# Editing a minibinder against ribosomal-protein-alanine N-acetyltransferase

The target is ribosomal-protein-alanine N-acetyltransferase from Dielma fastidiosa.

Target sequence: MEIETDRRFQLRLLDEKDAAELLALDMHNRAFFEKTLATPESEYYTLQQHVKMLADLSVKAEQGSAYMFGIFIDGELNGCISITDIVYGPLCSGMLGYYLDERYNGCGIMSAAVSLVLKFGFEKLKLHRIEAGAMERNAGSVHVLKKNGFMVEGTNRKNVNINHQWEDHLMLAVLKEEWEEQFNV

Starting binder: MSEREKFEEARKEIKRVFKKNGYEVSSFDEEDFYEDMDIIAALYGKLTKEMRRVYRKLAAAYADFFRR

The two are predicted to dock like this:
């Protein structure tokens, strides 16, 4: 599955064929990602575990409960952006997550990727609400989210283990009506 | 061409390309495939574009042939 692309990158749904390249991305950026992303489980840095993870995500995409896109720059995988924990009914919401190779930080790619995934989430998935979390000191991520219309709703105290510490996260969200008012109308 | 034949061709190609670039790589036999691929993943960023291409091709061919 592909969604609308920016000239600088392509977004494409990941599957098991991407497992080796995703492993390489995660290994290459391990020291950088450990500063801001949840501590991965044991055995995470193996091809076998990445194949299993992407196979499980393919099942969830078929069920409509999670979508994980690769951010491809010049045909190579350089980041990921996802909507997970999708629940319909009275919540009608999902959780946005993302990361990008350190080399591409600060050049607008992640902000553009978030914009495209919000369009996918609100228009194709018909979600009412999309949530995200970021440590307050992760100024780059907070900036990307606010630029895309996310508003801070509060702080979850020590809710994620990052680099062996329980860290507070700002909790942000954007609503479909806010997105339509700001970007679509 | 069958998925087995595509996998075997990808395996031959990665061996040829890596050897040309001065790397000693294993056979990528089915029993050792994950371990062999993990070793290459750890040095992926240091590979040439051609070496990264054949690595990705092998990974995709494996997924197609052995996926259930």
């Amino acid at each position: 599955m592909e969604i609308e692309t920016d000239r600088r990158f392509q977004l494409r749904l990941l599957d098991e064929k991407d497992a080796a390249e995703l492993l390489a991305l995660d290994m290459h950026n391990r020291a950088f990602f450990e500063k801001t992303l949840a501590t991965p489980e044991s055995e995470y840095y193996t091809l076998q575990q990445h194949v299993k993870m992407l196979a499980d995500l393919s099942v969830k995409a078929e069920q409509g409960s999670a979508y994980m896109f690769g951010i491809f720059i010049d045909g190579e995988l350089n980041g990921c952006i996802s909507i997970t924990d999708i629940v319909y009914g009275p919540l009608c919401s999902g959780m946005l997550g993302y990361y990008l190779d350190e080399r591409y930080n600060g050049c607008g790619i992640m902000s553009a990727a978030v914009s495209l995934v919000l369009k996918f989430g609100f228009e194709k998935l018909k979600l009412h609400r999309i949530e995200a979390g970021a440590m307050e000191r992760n100024a780059g991520s907070v900036h990307v989210l606010k630029k895309n219309g996310f508003m801070v709703e509060g702080t979850n105290r020590k809710n994620v283990n990052i680099n062996h510490q329980w860290e507070d996260h700002l909790m942000l969200a954007v609503l479909k009506e806010e997105w339509e008012e700001q970007f679509n109308v | 061409m069958s998925e087995r034949e595509k996998f075997e061709e990808a395996r031959k190609e990665i061996k040829r390309v890596f050897k040309k670039n001065g790397y000693e790589v294993s056979s990528f036999d089915e029993e050792d495939f994950y371990e062999d691929m993990d070793i290459i993943a750890a040095l992926y960023g240091k590979l040439t574009k051609e070496m990264r291409r054949v690595y990705r091709k092998l990974a995709a061919a494996y997924a197609d042939f052995f996926r259930r």

Every structure here is predicted, and every effect on binding is computed from those models rather than measured.

## Helix 2 beside the target's L47

Problem: Is the D38S variant of the starting binder, our first template, predicted to bind worse?

Solution: Yes, worse. In helix 2, D38 rests against the target's T46 and hydrogen-bonds to the backbone of L47. The serine variant cannot be placed reliably, perhaps because a short hydroxyl side chain poorly replaces the carboxylate.

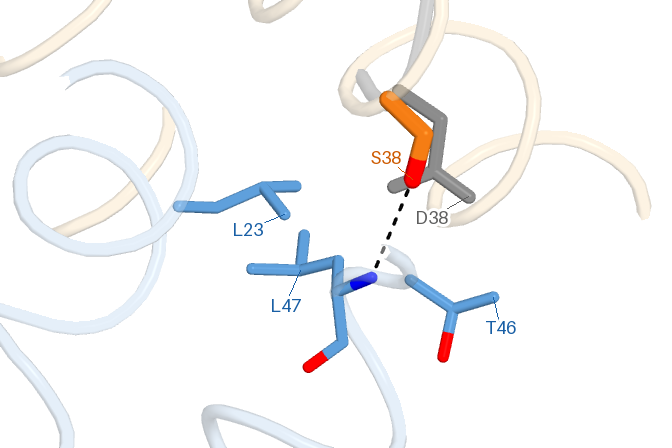
D38S near the target's L23, T46 and L47, with the old side chain gray, the new one orange and target residues blue. The close-ups each come from a single predicted structure, whose polar contacts are dashed; the discussion ignores those that don't recur across predictions.

Problem: How does Y34N change predicted affinity?

Solution: It probably lowers it. Y34, a turn earlier in the binder's helix, lies against the target's L47 and Q48. With asparagine the binding position becomes uncertain, suggesting that this patch needs the ring's broad surface.

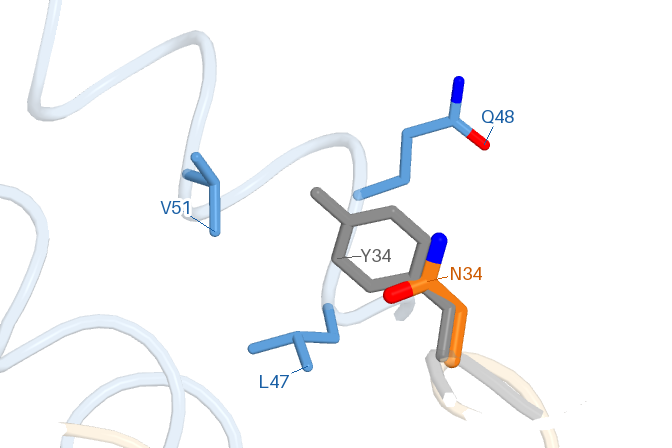
Y34N beside the target's L47, Q48 and V51.

Problem: In the models, does M37Y undermine what the template does well?

Solution: Yes, severely. M37 in helix 2 also touches the target's L47, and the tyrosine variant finds no dependable placement. Methionine's slender, flexible chain may fit where a rigid ring cannot.

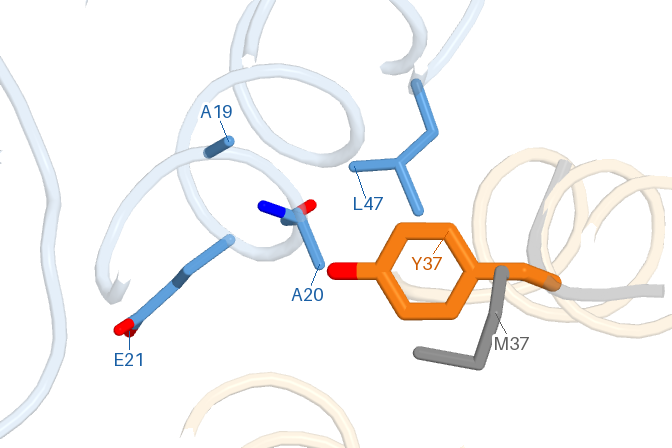
M37Y laid onto the earlier design's pose, with the target's A19, A20, E21 and L47.

Problem: Does Y34E strengthen or weaken the modelled complex?

Solution: It weakens it greatly, and where the binder sits is again unclear. Like asparagine, glutamate gives up the ring that covers the target's L47 and Q48. A charge beside the nonpolar leucine may explain the heavier loss.

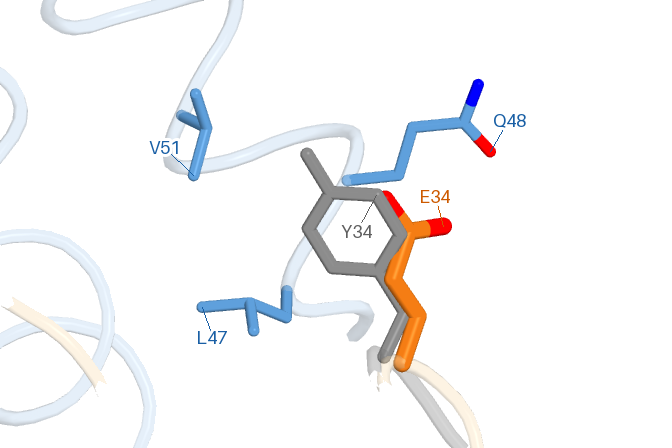
Y34E beside the target's L47, Q48 and V51.

Problem: Is the D38E variant expected to bind less well than the template?

Solution: No, better. E38 keeps the contact with the target's T46 and the hydrogen bond to L47's backbone, and now also leans on L47. The extra methylene plausibly adds packing while preserving the carboxylate that serine lacks. Elsewhere, the binder's A41 loses touch with the target's M27, and its R67 no longer sits near the like-charged K17. D38E joins the template.

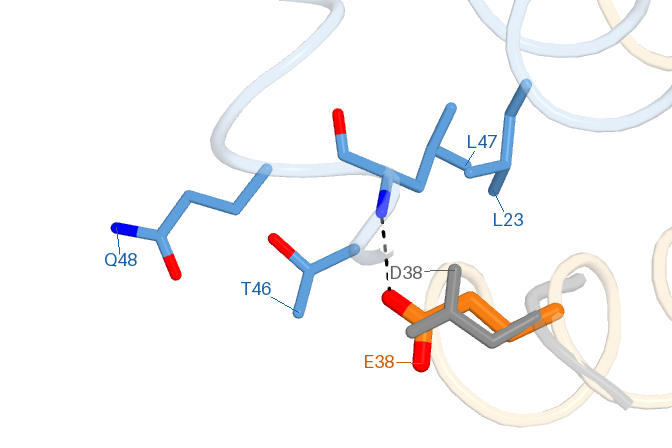
D38E with the target's L23, T46, L47 and Q48.

## Helix 3 along the target's E16 and K17

Problem: Is the A59L variant going to bind worse, by prediction?

Solution: Yes, far worse. A59 in helix 3 only grazes the target's K17 and A20, and with leucine the model settles on no trustworthy arrangement. The contacts do not show why, though leucine's branched, wholly nonpolar shape may be a poor match.

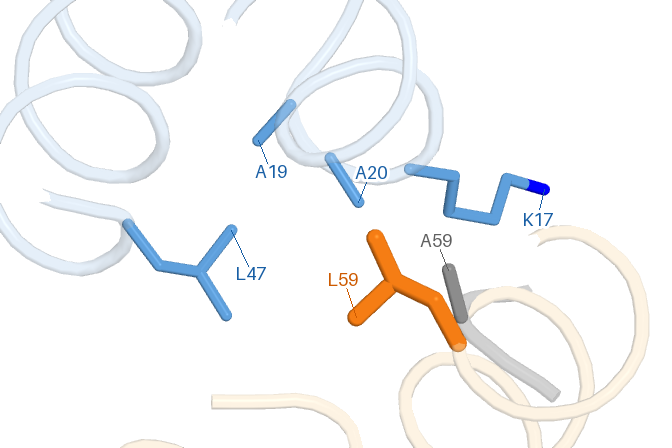
A59L near the target's K17, A19, A20 and L47.

Problem: What does D64K do to computed affinity?

Solution: It probably lowers it. D64 in helix 3 forms a salt bridge with the target's K17. Lysine still touches K17 but replaces attraction with like charge, which likely outweighs a new hydrogen bond from the binder's Y55 to the backbone of the target's A20.

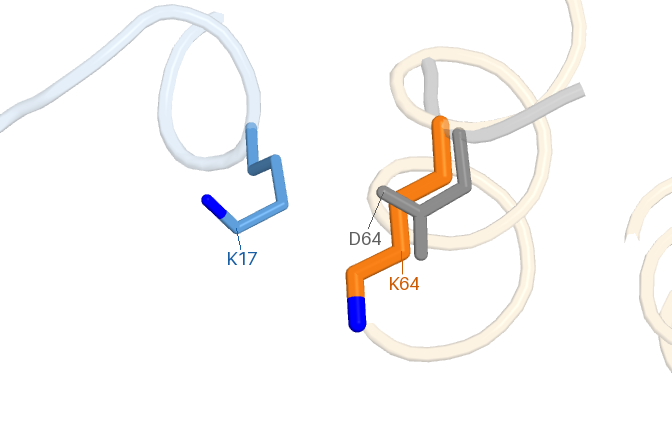
D64K next to the target's K17.

Problem: Does R67L undercut the template's predicted binding?

Solution: No, it builds on it. Near the end of helix 3, R67 touches the target's E16, but the starting design's salt bridge between them is already absent. Leucine meets the target's V51 instead, a nonpolar pairing that may account for the gain. The binder's R56 also settles against the target's E76. We keep R67L.

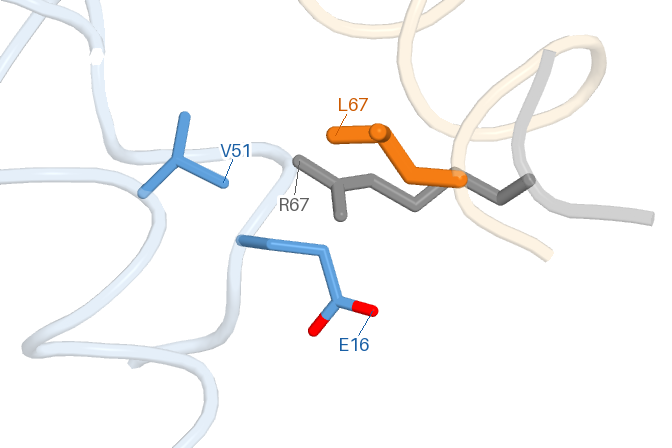
R67L with the target's E16 and V51.

## Around the target's A24, H28 and E76

Problem: Is G45A predicted to strengthen or weaken the complex?

Solution: To strengthen it. G45, at the far end of helix 2, scarcely reaches the target's H28, whereas alanine's methyl group rests against it. The binder's Y44 also gains contact with the target's E21. Filling a small gap probably helps, as may alanine's greater liking for helices. G45A is carried forward.

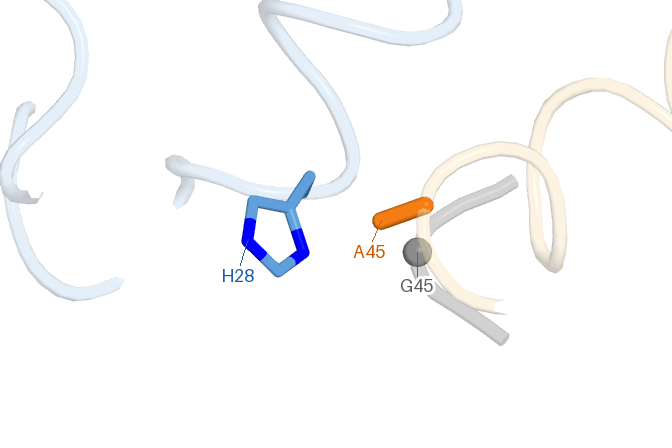
G45A beside the target's H28.

Problem: Does the R52F variant bind less well in the models?

Solution: Yes, much less well. R52 in helix 3 lies against the target's E76 and forms a salt bridge with it. The variant docks differently, with F52 against the target's M27 and H28. Phenylalanine cannot pair with a carboxylate, so the edit may remove an anchor that orients the binder.

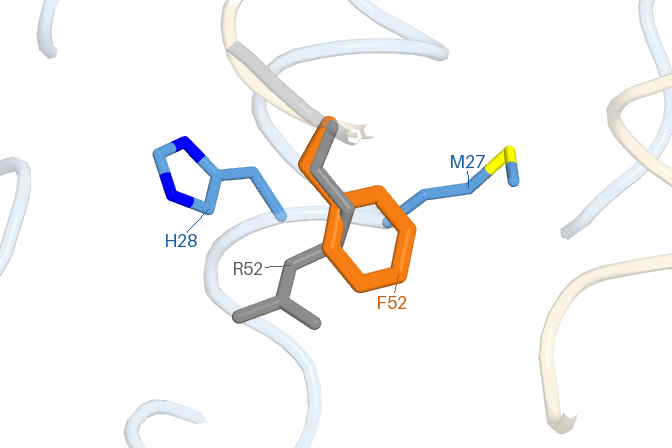
R52F with the target's M27 and H28, the old binder laid onto the new pose.

Problem: Should we expect the A41Y/Y55R variant to bind worse?

Solution: Yes, far worse. A41 in helix 2 nestles against the target's L23 and A24, while Y55 in helix 3 covers A20. The variant has no reliable placement. Tyrosine may crowd the first site and arginine may suit the nonpolar second poorly, but this step cannot separate the effects.

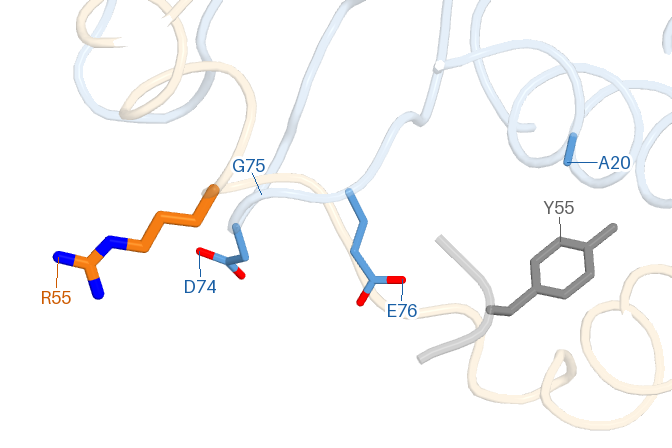
Y55R laid onto the earlier design's pose, with the target's A20, D74, G75 and E76.

## Across both helices and the nearby loop

Problem: How does F33Y/A63V alter the predicted affinity?

Solution: It probably raises it. In helix 2, F33 has no consistent target contact, but Y33 reaches L47. In helix 3, A63 touches the target's K17, and the larger valine touches E16 as well. The binder's L67 meanwhile loses the target's V51. Either edit, or both, could help through added packing, and both enter the template.

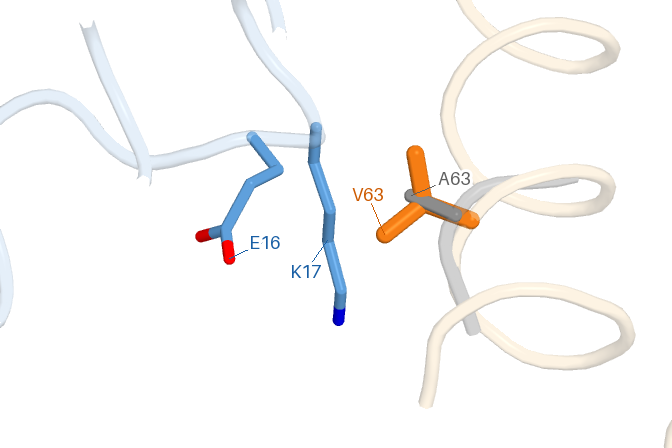
A63V against the target's E16 and K17.

Problem: Does M37L/Y44N/R56N erode what the template achieves in the models?

Solution: Yes, badly. In the template, M37 meets the target's L47, Y44 covers E21 and A24, and R56 touches E21 and E76, forming a salt bridge with the latter. The edits change a nonpolar chain's shape, remove a ring and remove a positive charge. The variant's position is uncertain, and no single edit can be blamed.

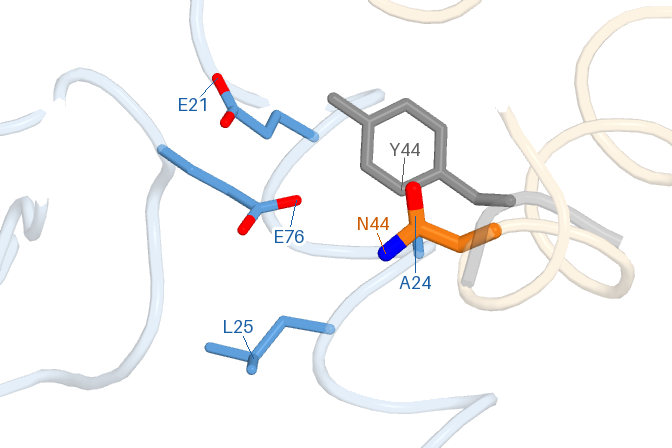
Y44N near the target's E21, A24, L25 and E76.

Problem: Does F28L/D32N/A59H make the computed complex stronger or weaker?

Solution: Stronger. The binder's positions 28, in a loop, and 32, in helix 2, make no lasting target contact before or after. Where A59 merely brushes the target's K17 and A20, H59 presses against both, reaches L47 and hydrogen-bonds to the backbone of E16. A flat, polar ring may suit this site as leucine does not, although the gain cannot be assigned to histidine alone. All three edits are kept.

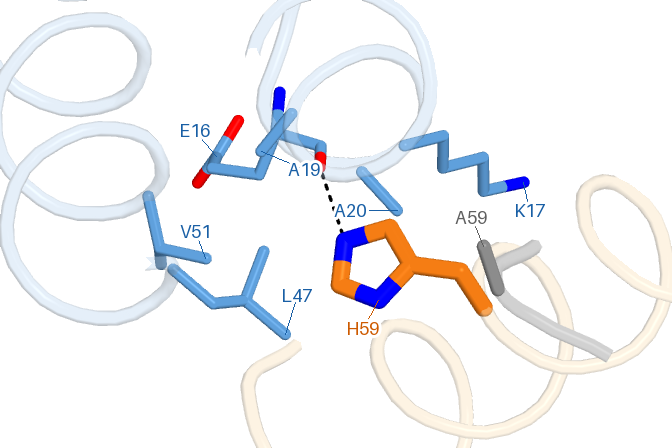
A59H among the target's E16, K17, A19, A20, L47 and V51.

Problem: Is the A41V variant predicted to bind less well than the template?

Solution: Yes, less well. In this template, A41 touches the target's L23, A24 and M27, and valine keeps only L23 and A24. The binder's Y33 also loses the target's L47, and its Y44 loses E21. The branched side chain probably nudges helix 2 away, suggesting a tight site, in keeping with the step containing A41Y.

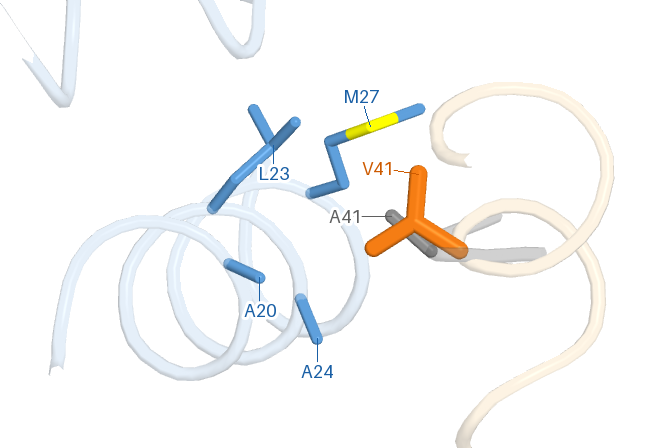
A41V with the target's A20, L23, A24 and M27.

## The whole interface

The best design carries F28L/D32N/F33Y/D38E/G45A/A59H/A63V/R67L. It is predicted to bind far better than the starting design, with a confidently modelled interface.

Final binder: MSEREKFEEARKEIKRVFKKNGYEVSSLDEENYYEDMEIIAALYAKLTKEMRRVYRKLHAAYVDFFLR

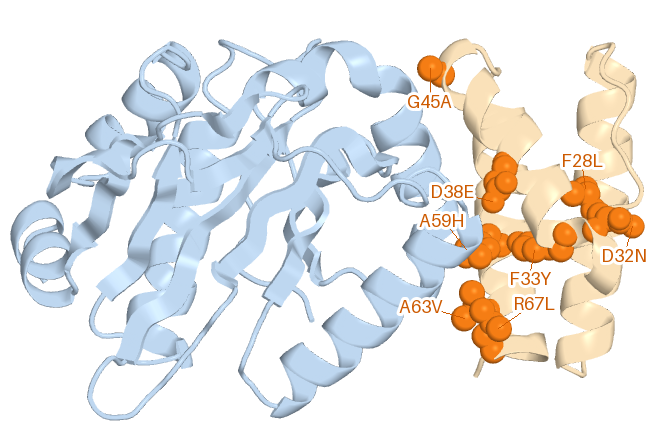
The whole final complex, target pale blue and binder pale orange, with side chains that differ from the start as orange spheres.

On helix 2, the predictions favor surrounding the target's L47 with tyrosine at 34, methionine at 37 and glutamate at 38, which bonds to its backbone. They favor alanine at 41, against the target's L23, A24 and M27, and at 45, against H28.

On helix 3, they favor complementary charges: arginine at 52 for the target's E76 and aspartate at 64 for K17. Leucine is preferred at 67, although its contact with the target's V51 does not persist. The binder's Y33, H59 and V63 add packing, and its Y44, Y55 and R56 keep their places in the interface, but the evidence for these residues comes from combined edits.

The predictions argue against trading the ring at 34 for a smaller polar or charged group, serine at 38, tyrosine at 37, leucine at 59, added bulk at 41, and removing or reversing the charges at 52 and 64.